# An antibody Fv against a 13 kDa ribonucleoprotein-associated protein

The target was the 13 kDa ribonucleoprotein-associated protein of the *Colletotrichum destructivum* species complex.

Target sequence: MSDTLVAQIPQSFHHESQEVPGQSYPEPKPAALSDDLGNELYELLLLAFDQDQAVEGTTKVYEAVSNGEAELVVCAADVVRDFALDHVPALCESHGVLHVFVPSRYVLGQRCGFDYSISAATITSHEDSDLAAAINELKEKLQENQSRM

Starting heavy and light chains, each numbered sequentially: VH: EVQLQESGPSLVKPSQTLSLTCSVTGDSVTNFMLSWIRKFPGNKLEYMGYINGDGYTEYHPSLKSRISITRDTSKNQYYLQLNSVTTEDTATYYCASGRRDVWGAGTTVTVSS VL: DIVLTQSPATLSVTPGDSVSLSCRASQSVSLNLHWYQQKSHESPRLLIKYVSRSVSGIPSRFSGSGSGTDFTLSINSVETEDFGMYFCQQSFDLIPTFGGGTKLEIK

Every structure and binding outcome here came from computation, not measurement.

## Light CDR1 and CDR3

Carrying light Asn32Leu, the binder was predicted to attach far less firmly than its parent, the starting design. This CDR1 asparagine had grazed target Leu46, Gln110 and Arg111, whereas the mutant could not be placed reliably. A purely hydrophobic side chain may have suited this partly polar site poorly.

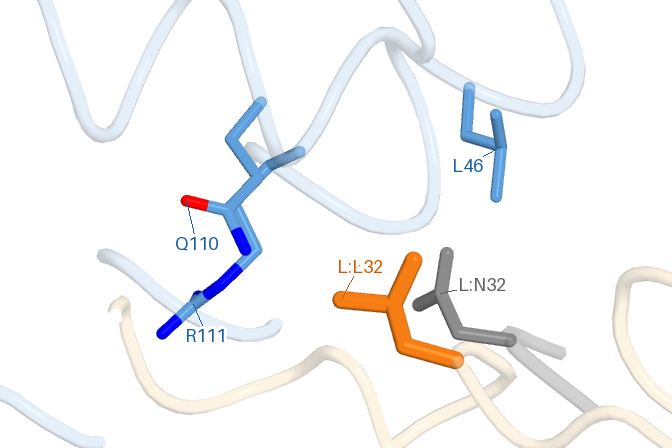
Light Asn32Leu beside target Leu46, Gln110 and Arg111, with the old side chain gray, the new one orange and target residues blue. Dashes in these pictures mark polar contacts in a single prediction; some don't hold up in repeat predictions, and the text doesn't count them.

Light Asp93Ser, in CDR3, was predicted to be detrimental to binding. Both residues made a backbone hydrogen bond with target Gln110, so the contacts did not explain the loss.

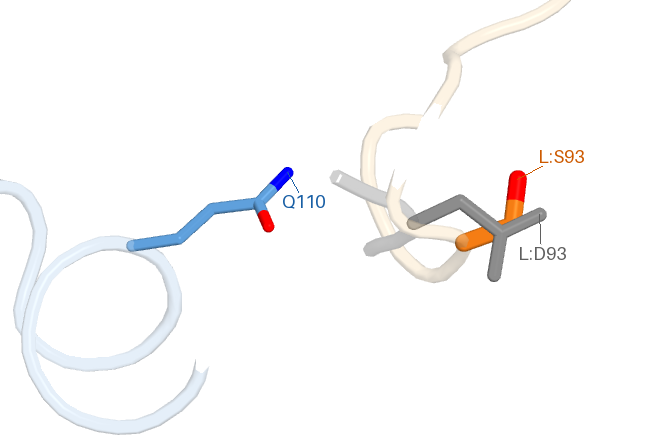
Light Asp93Ser with target Gln110.

For light Asn32Arg/Leu94Phe, the prediction was strongly unfavorable. Arg32 reached target Leu46, formed a salt bridge with Glu43 and hydrogen-bonded to the Arg111 backbone, but brought its positive charge close to that arginine's own. Phe94 gave up the leucine's packing against target Tyr106 and Val107 and only brushed Arg111.

The binder also shifted: heavy Asp54 met target Tyr106, while light Leu31 left Glu43 and light Phe92 lost its packing against Asn39 and Arg111. Repulsion and lost packing plausibly outweighed the new bonds, though neither change could be blamed alone.

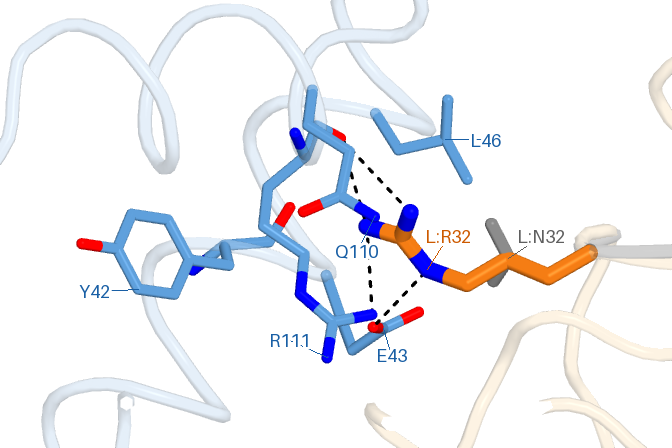
Light Asn32Arg near target Glu43, Leu46 and Arg111, with the old binder overlaid on the new pose.

The modeling suggested that light Leu31Asp greatly loosened binding. The CDR1 leucine had rested against target Glu43 and Leu47, and the mutant had no dependable docking position. Aspartate probably sacrificed hydrophobic contact while setting one negative charge beside another.

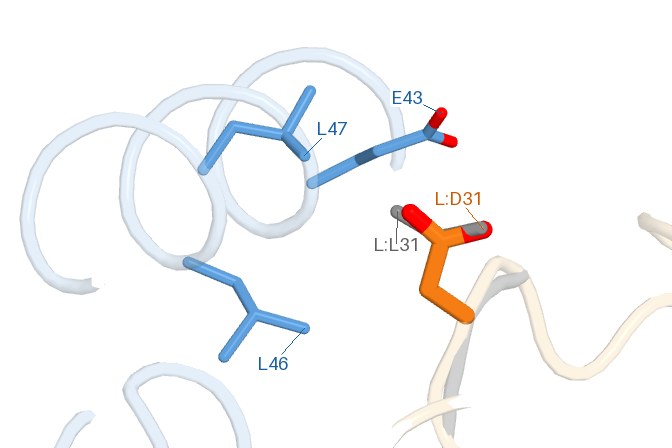
Light Leu31Asp near target Glu43, Leu46 and Leu47, with the mutant overlaid on the parent's pose.

## Heavy CDR2 and the light loops around target Tyr106

Between the parent and the heavy Tyr56Pro/light Ser30Thr mutant, the better predicted binder was the parent, by far. Heavy Tyr56, in CDR2, had lain against target Tyr106, and light Ser30, in CDR1, had hydrogen-bonded to Glu43. The mutant's placement was uncertain. Proline removes the aromatic ring and constrains the backbone, while threonine adds a branch, and either could have mattered.

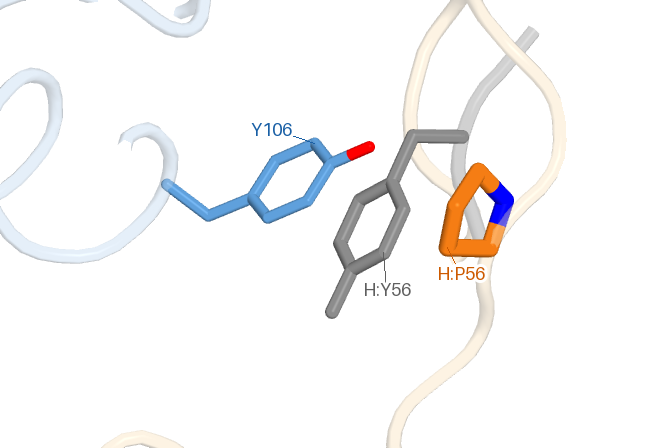
Heavy Tyr56Pro with target Tyr106.

Engineered into the parent, heavy Tyr56Phe sharply weakened predicted binding. Phenylalanine still lay against target Tyr106, so the contacts offered no explanation. The missing hydroxyl seemed to matter, although it had no identified partner on the target.

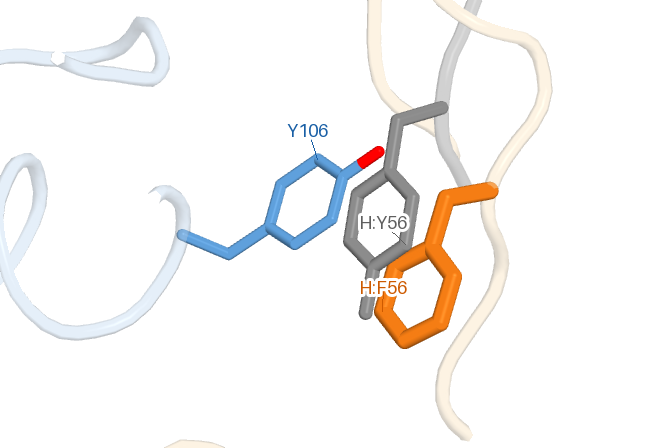
Heavy Tyr56Phe with target Tyr106.

With light Asp93Glu/Leu94Ile, the binder was expected to hold much less firmly. The parent's residues had supplied a backbone hydrogen bond with target Gln110 and packing against Tyr106 and Val107, but no trustworthy complex emerged for the mutant. Both changes preserved chemical character, suggesting that length or branching mattered somewhere in this pair.

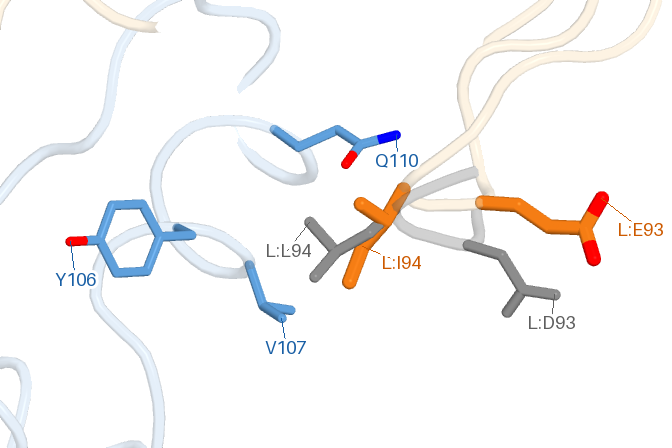
Light Asp93Glu/Leu94Ile with target Tyr106, Val107 and Gln110.

Light Asn32Leu/Leu94Lys was predicted to be highly detrimental, and this mutant also lacked a reliable placement. Lysine put a charge where leucine had met target Tyr106 and Val107. However, Asn32Leu alone had already caused a large loss, so the lysine's effect remained unknown.

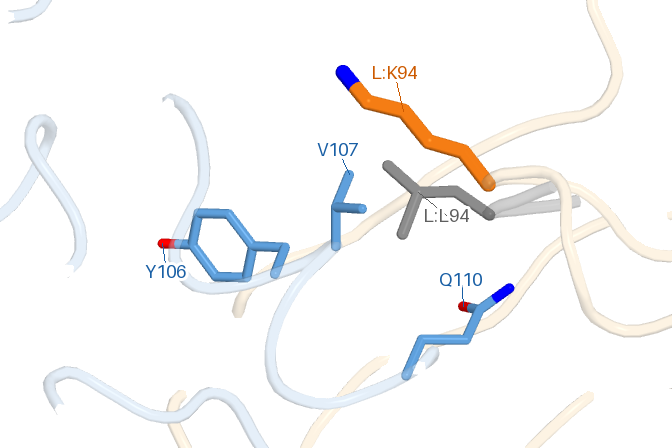
Light Leu94Lys near target Tyr106, Val107 and Gln110, with the mutant overlaid on the parent's pose.

## Heavy CDR1 and CDR3

The prediction for heavy Met33Lys was favorable, and this mutant became the parent. Like methionine, the CDR1 lysine lay against Asp115 in a target loop. A positive charge near that carboxylate probably helped, although no salt bridge appeared.

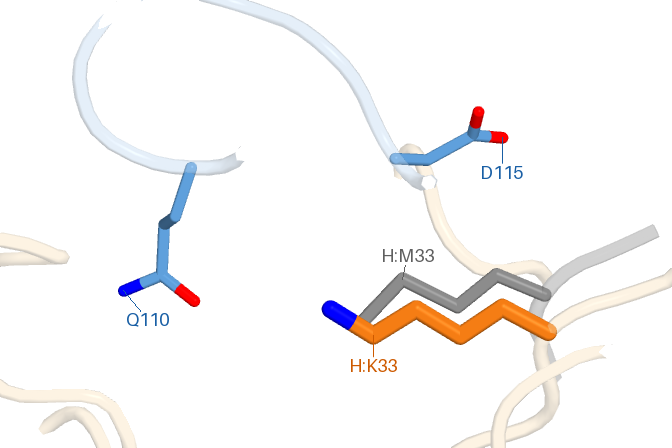
Heavy Met33Lys with target Gln110 and Asp115.

The modeled complex suggested that heavy Arg100Tyr, in CDR3, tightened binding, and it too was carried forward. Neither residue touched the target consistently, and light Leu31 lost a contact with target Leu46. The contacts left the gain unexplained, though an indirect effect on loop shape or charge was possible.

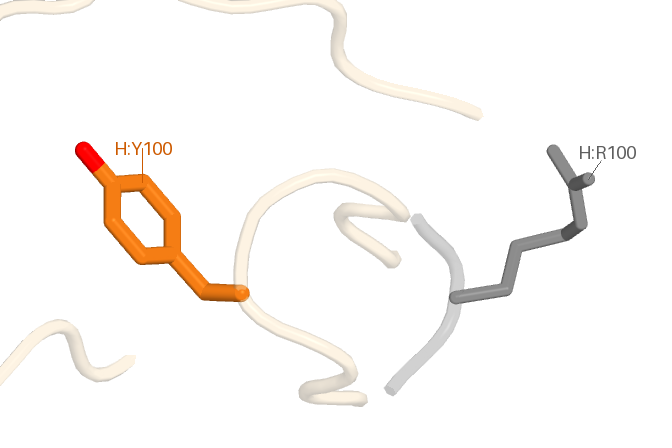
Heavy Arg100Tyr, with the old binder overlaid on the new pose and no target residue close enough to draw.

Comparing the parent with the heavy Phe32Leu mutant, neither was clearly the better predicted binder, so the parent stayed. The CDR1 phenylalanine had only skimmed target Asp115. Leucine made no consistent contact and the binder moved somewhat, suggesting that the ring contributed little.

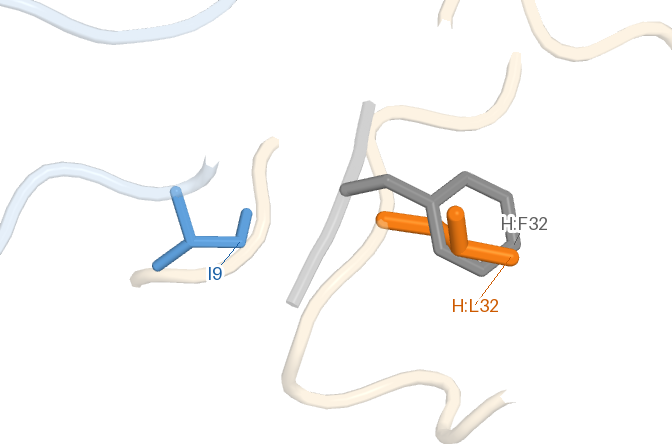
Heavy Phe32Leu near target Ile9, with the old binder overlaid on the new pose.

## From the target's helices to its Asp115 loop

Introduced into the parent, light Leu31Ile loosened predicted binding. Isoleucine kept the contact with target Glu43 but exchanged Leu47 for Leu46 as the binder shifted. Together with the earlier aspartate, this suggested that the site needed leucine's shape as well as its hydrophobicity.

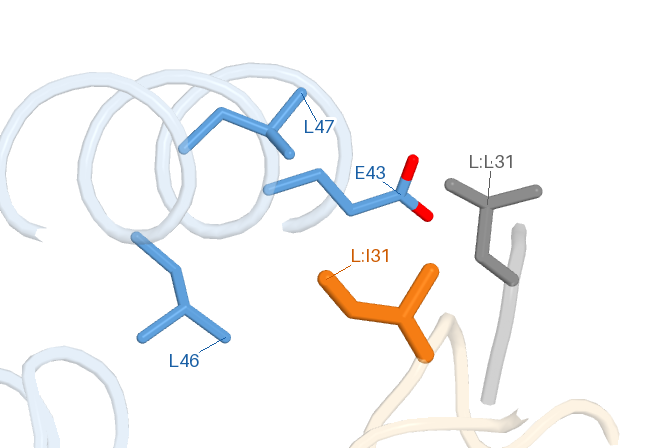
Light Leu31Ile with target Glu43, Leu46 and Leu47.

Carrying heavy Phe32Tyr/light Ser91Glu, the binder was predicted to attach less firmly. Heavy Tyr32 still only skimmed target Asp115. Light Glu91, in CDR3, kept the backbone hydrogen bond with Gln110 and added packing there, but heavy Arg99 lost its packing against Asp115. That loss may have outweighed the addition, though the two changes were not separated.

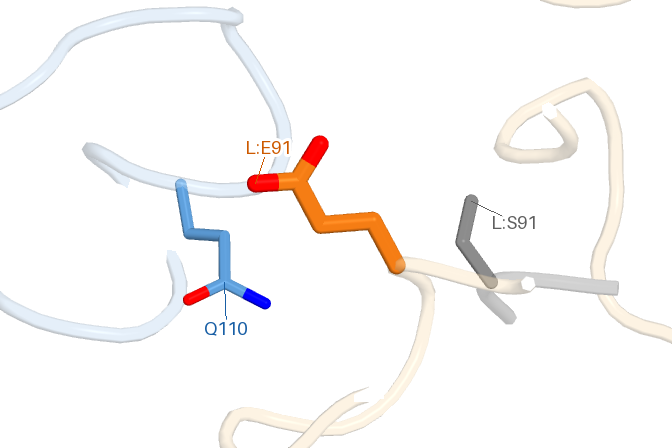
Light Ser91Glu with target Gln110.

Light Leu94Gln was predicted to be very damaging to binding. Leucine had nestled against target Tyr106, Val107 and Gln110, whereas glutamine scarcely reached them and the binder docked differently. A polar amide was probably a poor replacement on this largely hydrophobic patch.

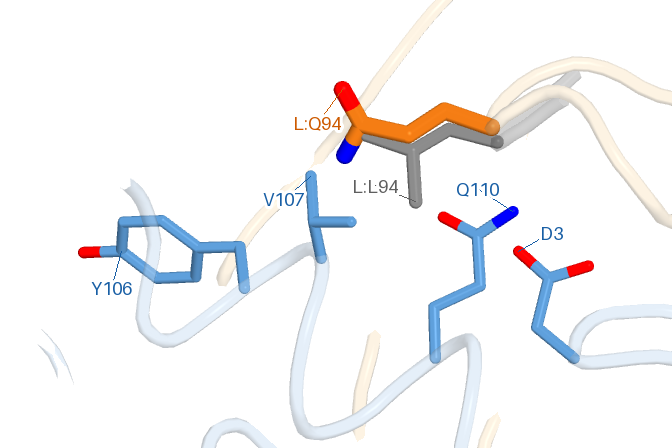
Light Leu94Gln near target Tyr106, Val107 and Gln110, with the old binder overlaid on the new pose.

Heavy Arg99His gave an unfavorable prediction. The CDR3 arginine had both pressed against target Asp115 and formed a salt bridge with it. Histidine, shorter and mostly uncharged, kept only the packing, and the binder shifted. Losing the charge pair was the likely cost.

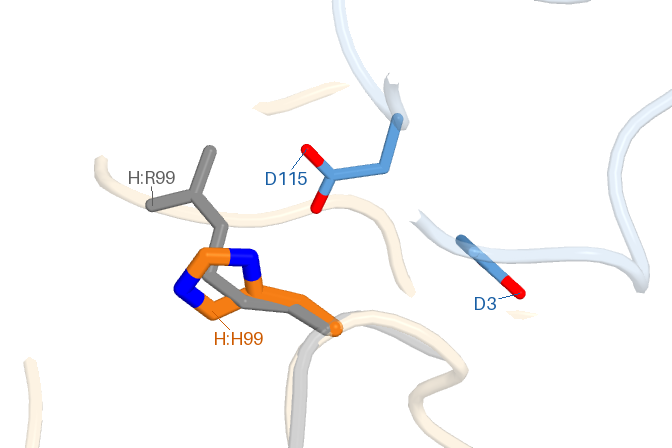
Heavy Arg99His near target Asp3 and Asp115, with the old binder overlaid on the new pose.

## Around target Arg111

The modeled complex suggested that heavy Asn52Asp/light Asn32Tyr tightened binding, and this mutant became the parent. Heavy Asp52, in CDR2, grazed target Tyr106 and Asp115, as asparagine had. Light Tyr32 turned glancing contacts with Leu46 and Arg111 into real packing and hydrogen-bonded to the backbones of Tyr42 and Arg111. Light Leu31 also regained Leu46.

Tyrosine offered a hydrogen-bonding group that leucine lacked, without arginine's charge. That was a plausible source of the gain, but no mutant separated it from heavy Asn52Asp.

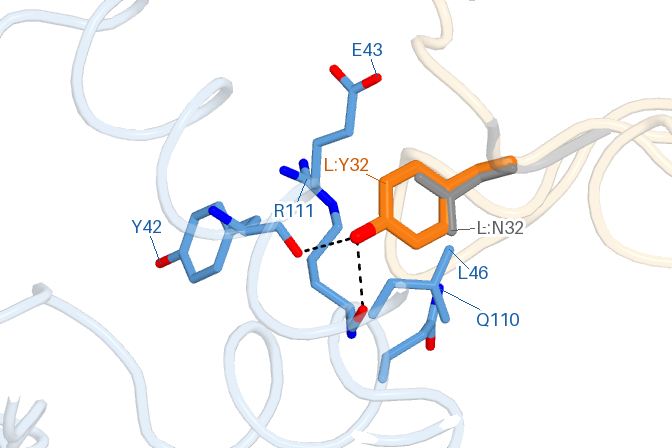
Light Asn32Tyr with target Tyr42, Leu46 and Arg111.

Between the parent and the light Phe92Leu mutant, predicted binding was about equal, and the parent was kept. The CDR3 leucine retained the packing and backbone hydrogen bond with target Arg111 but lost Asn39, suggesting that the Asn39 contact was dispensable.

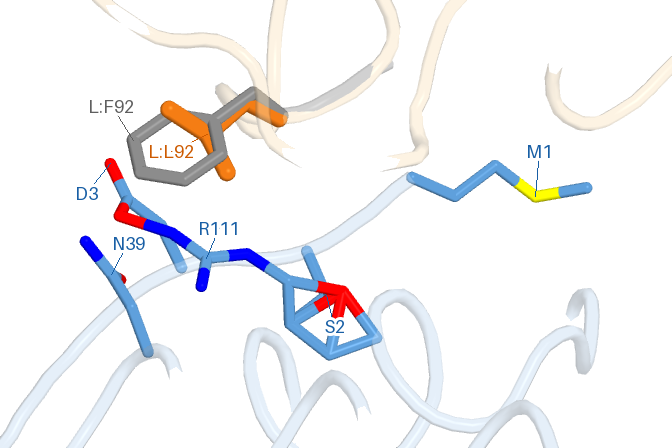
Light Phe92Leu with target Asn39 and Arg111.

## The whole interface

The best design combined heavy Met33Lys/Asn52Asp/Arg100Tyr with light Asn32Tyr. It was predicted to bind far better than the starting design, with a confidently modeled interface.

Final sequences: VH: EVQLQESGPSLVKPSQTLSLTCSVTGDSVTNFKLSWIRKFPGNKLEYMGYIDGDGYTEYHPSLKSRISITRDTSKNQYYLQLNSVTTEDTATYYCASGRYDVWGAGTTVTVSS VL: DIVLTQSPATLSVTPGDSVSLSCRASQSVSLYLHWYQQKSHESPRLLIKYVSRSVSGIPSRFSGSGSGTDFTLSINSVETEDFGMYFCQQSFDLIPTFGGGTKLEIK

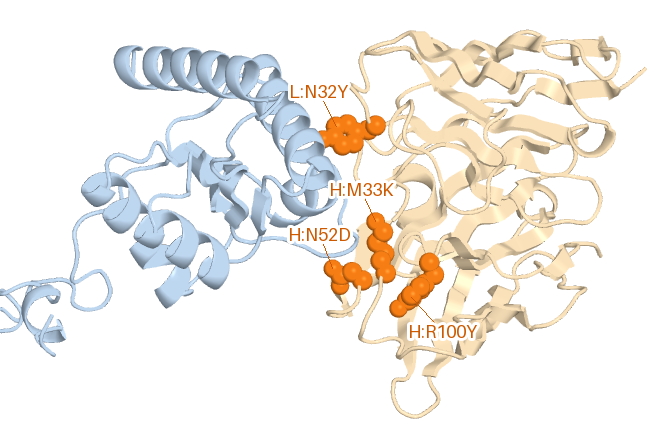
The final complex, with the target pale blue, the binder pale orange and side chains that differ from the start as orange spheres.

Along the target's helices, the predictions favored leucine at light 31, against Glu43, Leu46 and Leu47, and at light 94, against Tyr106, Val107 and Gln110. Target Tyr106 was best met by tyrosine at heavy 56. At light 32 they favored tyrosine bonding to the target backbone, tested only alongside heavy Asp52.

At the target's Asp115, they favored positive side chains: heavy Arg99 for its salt bridge, and heavy Lys33, which also made a backbone hydrogen bond there in the final model. Heavy Tyr100 and light Asp93 were preferred for reasons the contacts did not reveal.

Light residues 91 to 93 held target Gln110 and Arg111 through backbone hydrogen bonds. Light Ser30 bonded to Glu43, while light Tyr50 against Leu46 and the light Arg53 salt bridge to Asp50 were never varied. Heavy 32 and light 92 tolerated leucine.

The predictions argued against aspartate or isoleucine at light 31, leucine at light 32, glutamine at light 94, phenylalanine at heavy 56 and histidine at heavy 99. More tentatively, they disfavored a positive charge beside target Arg111.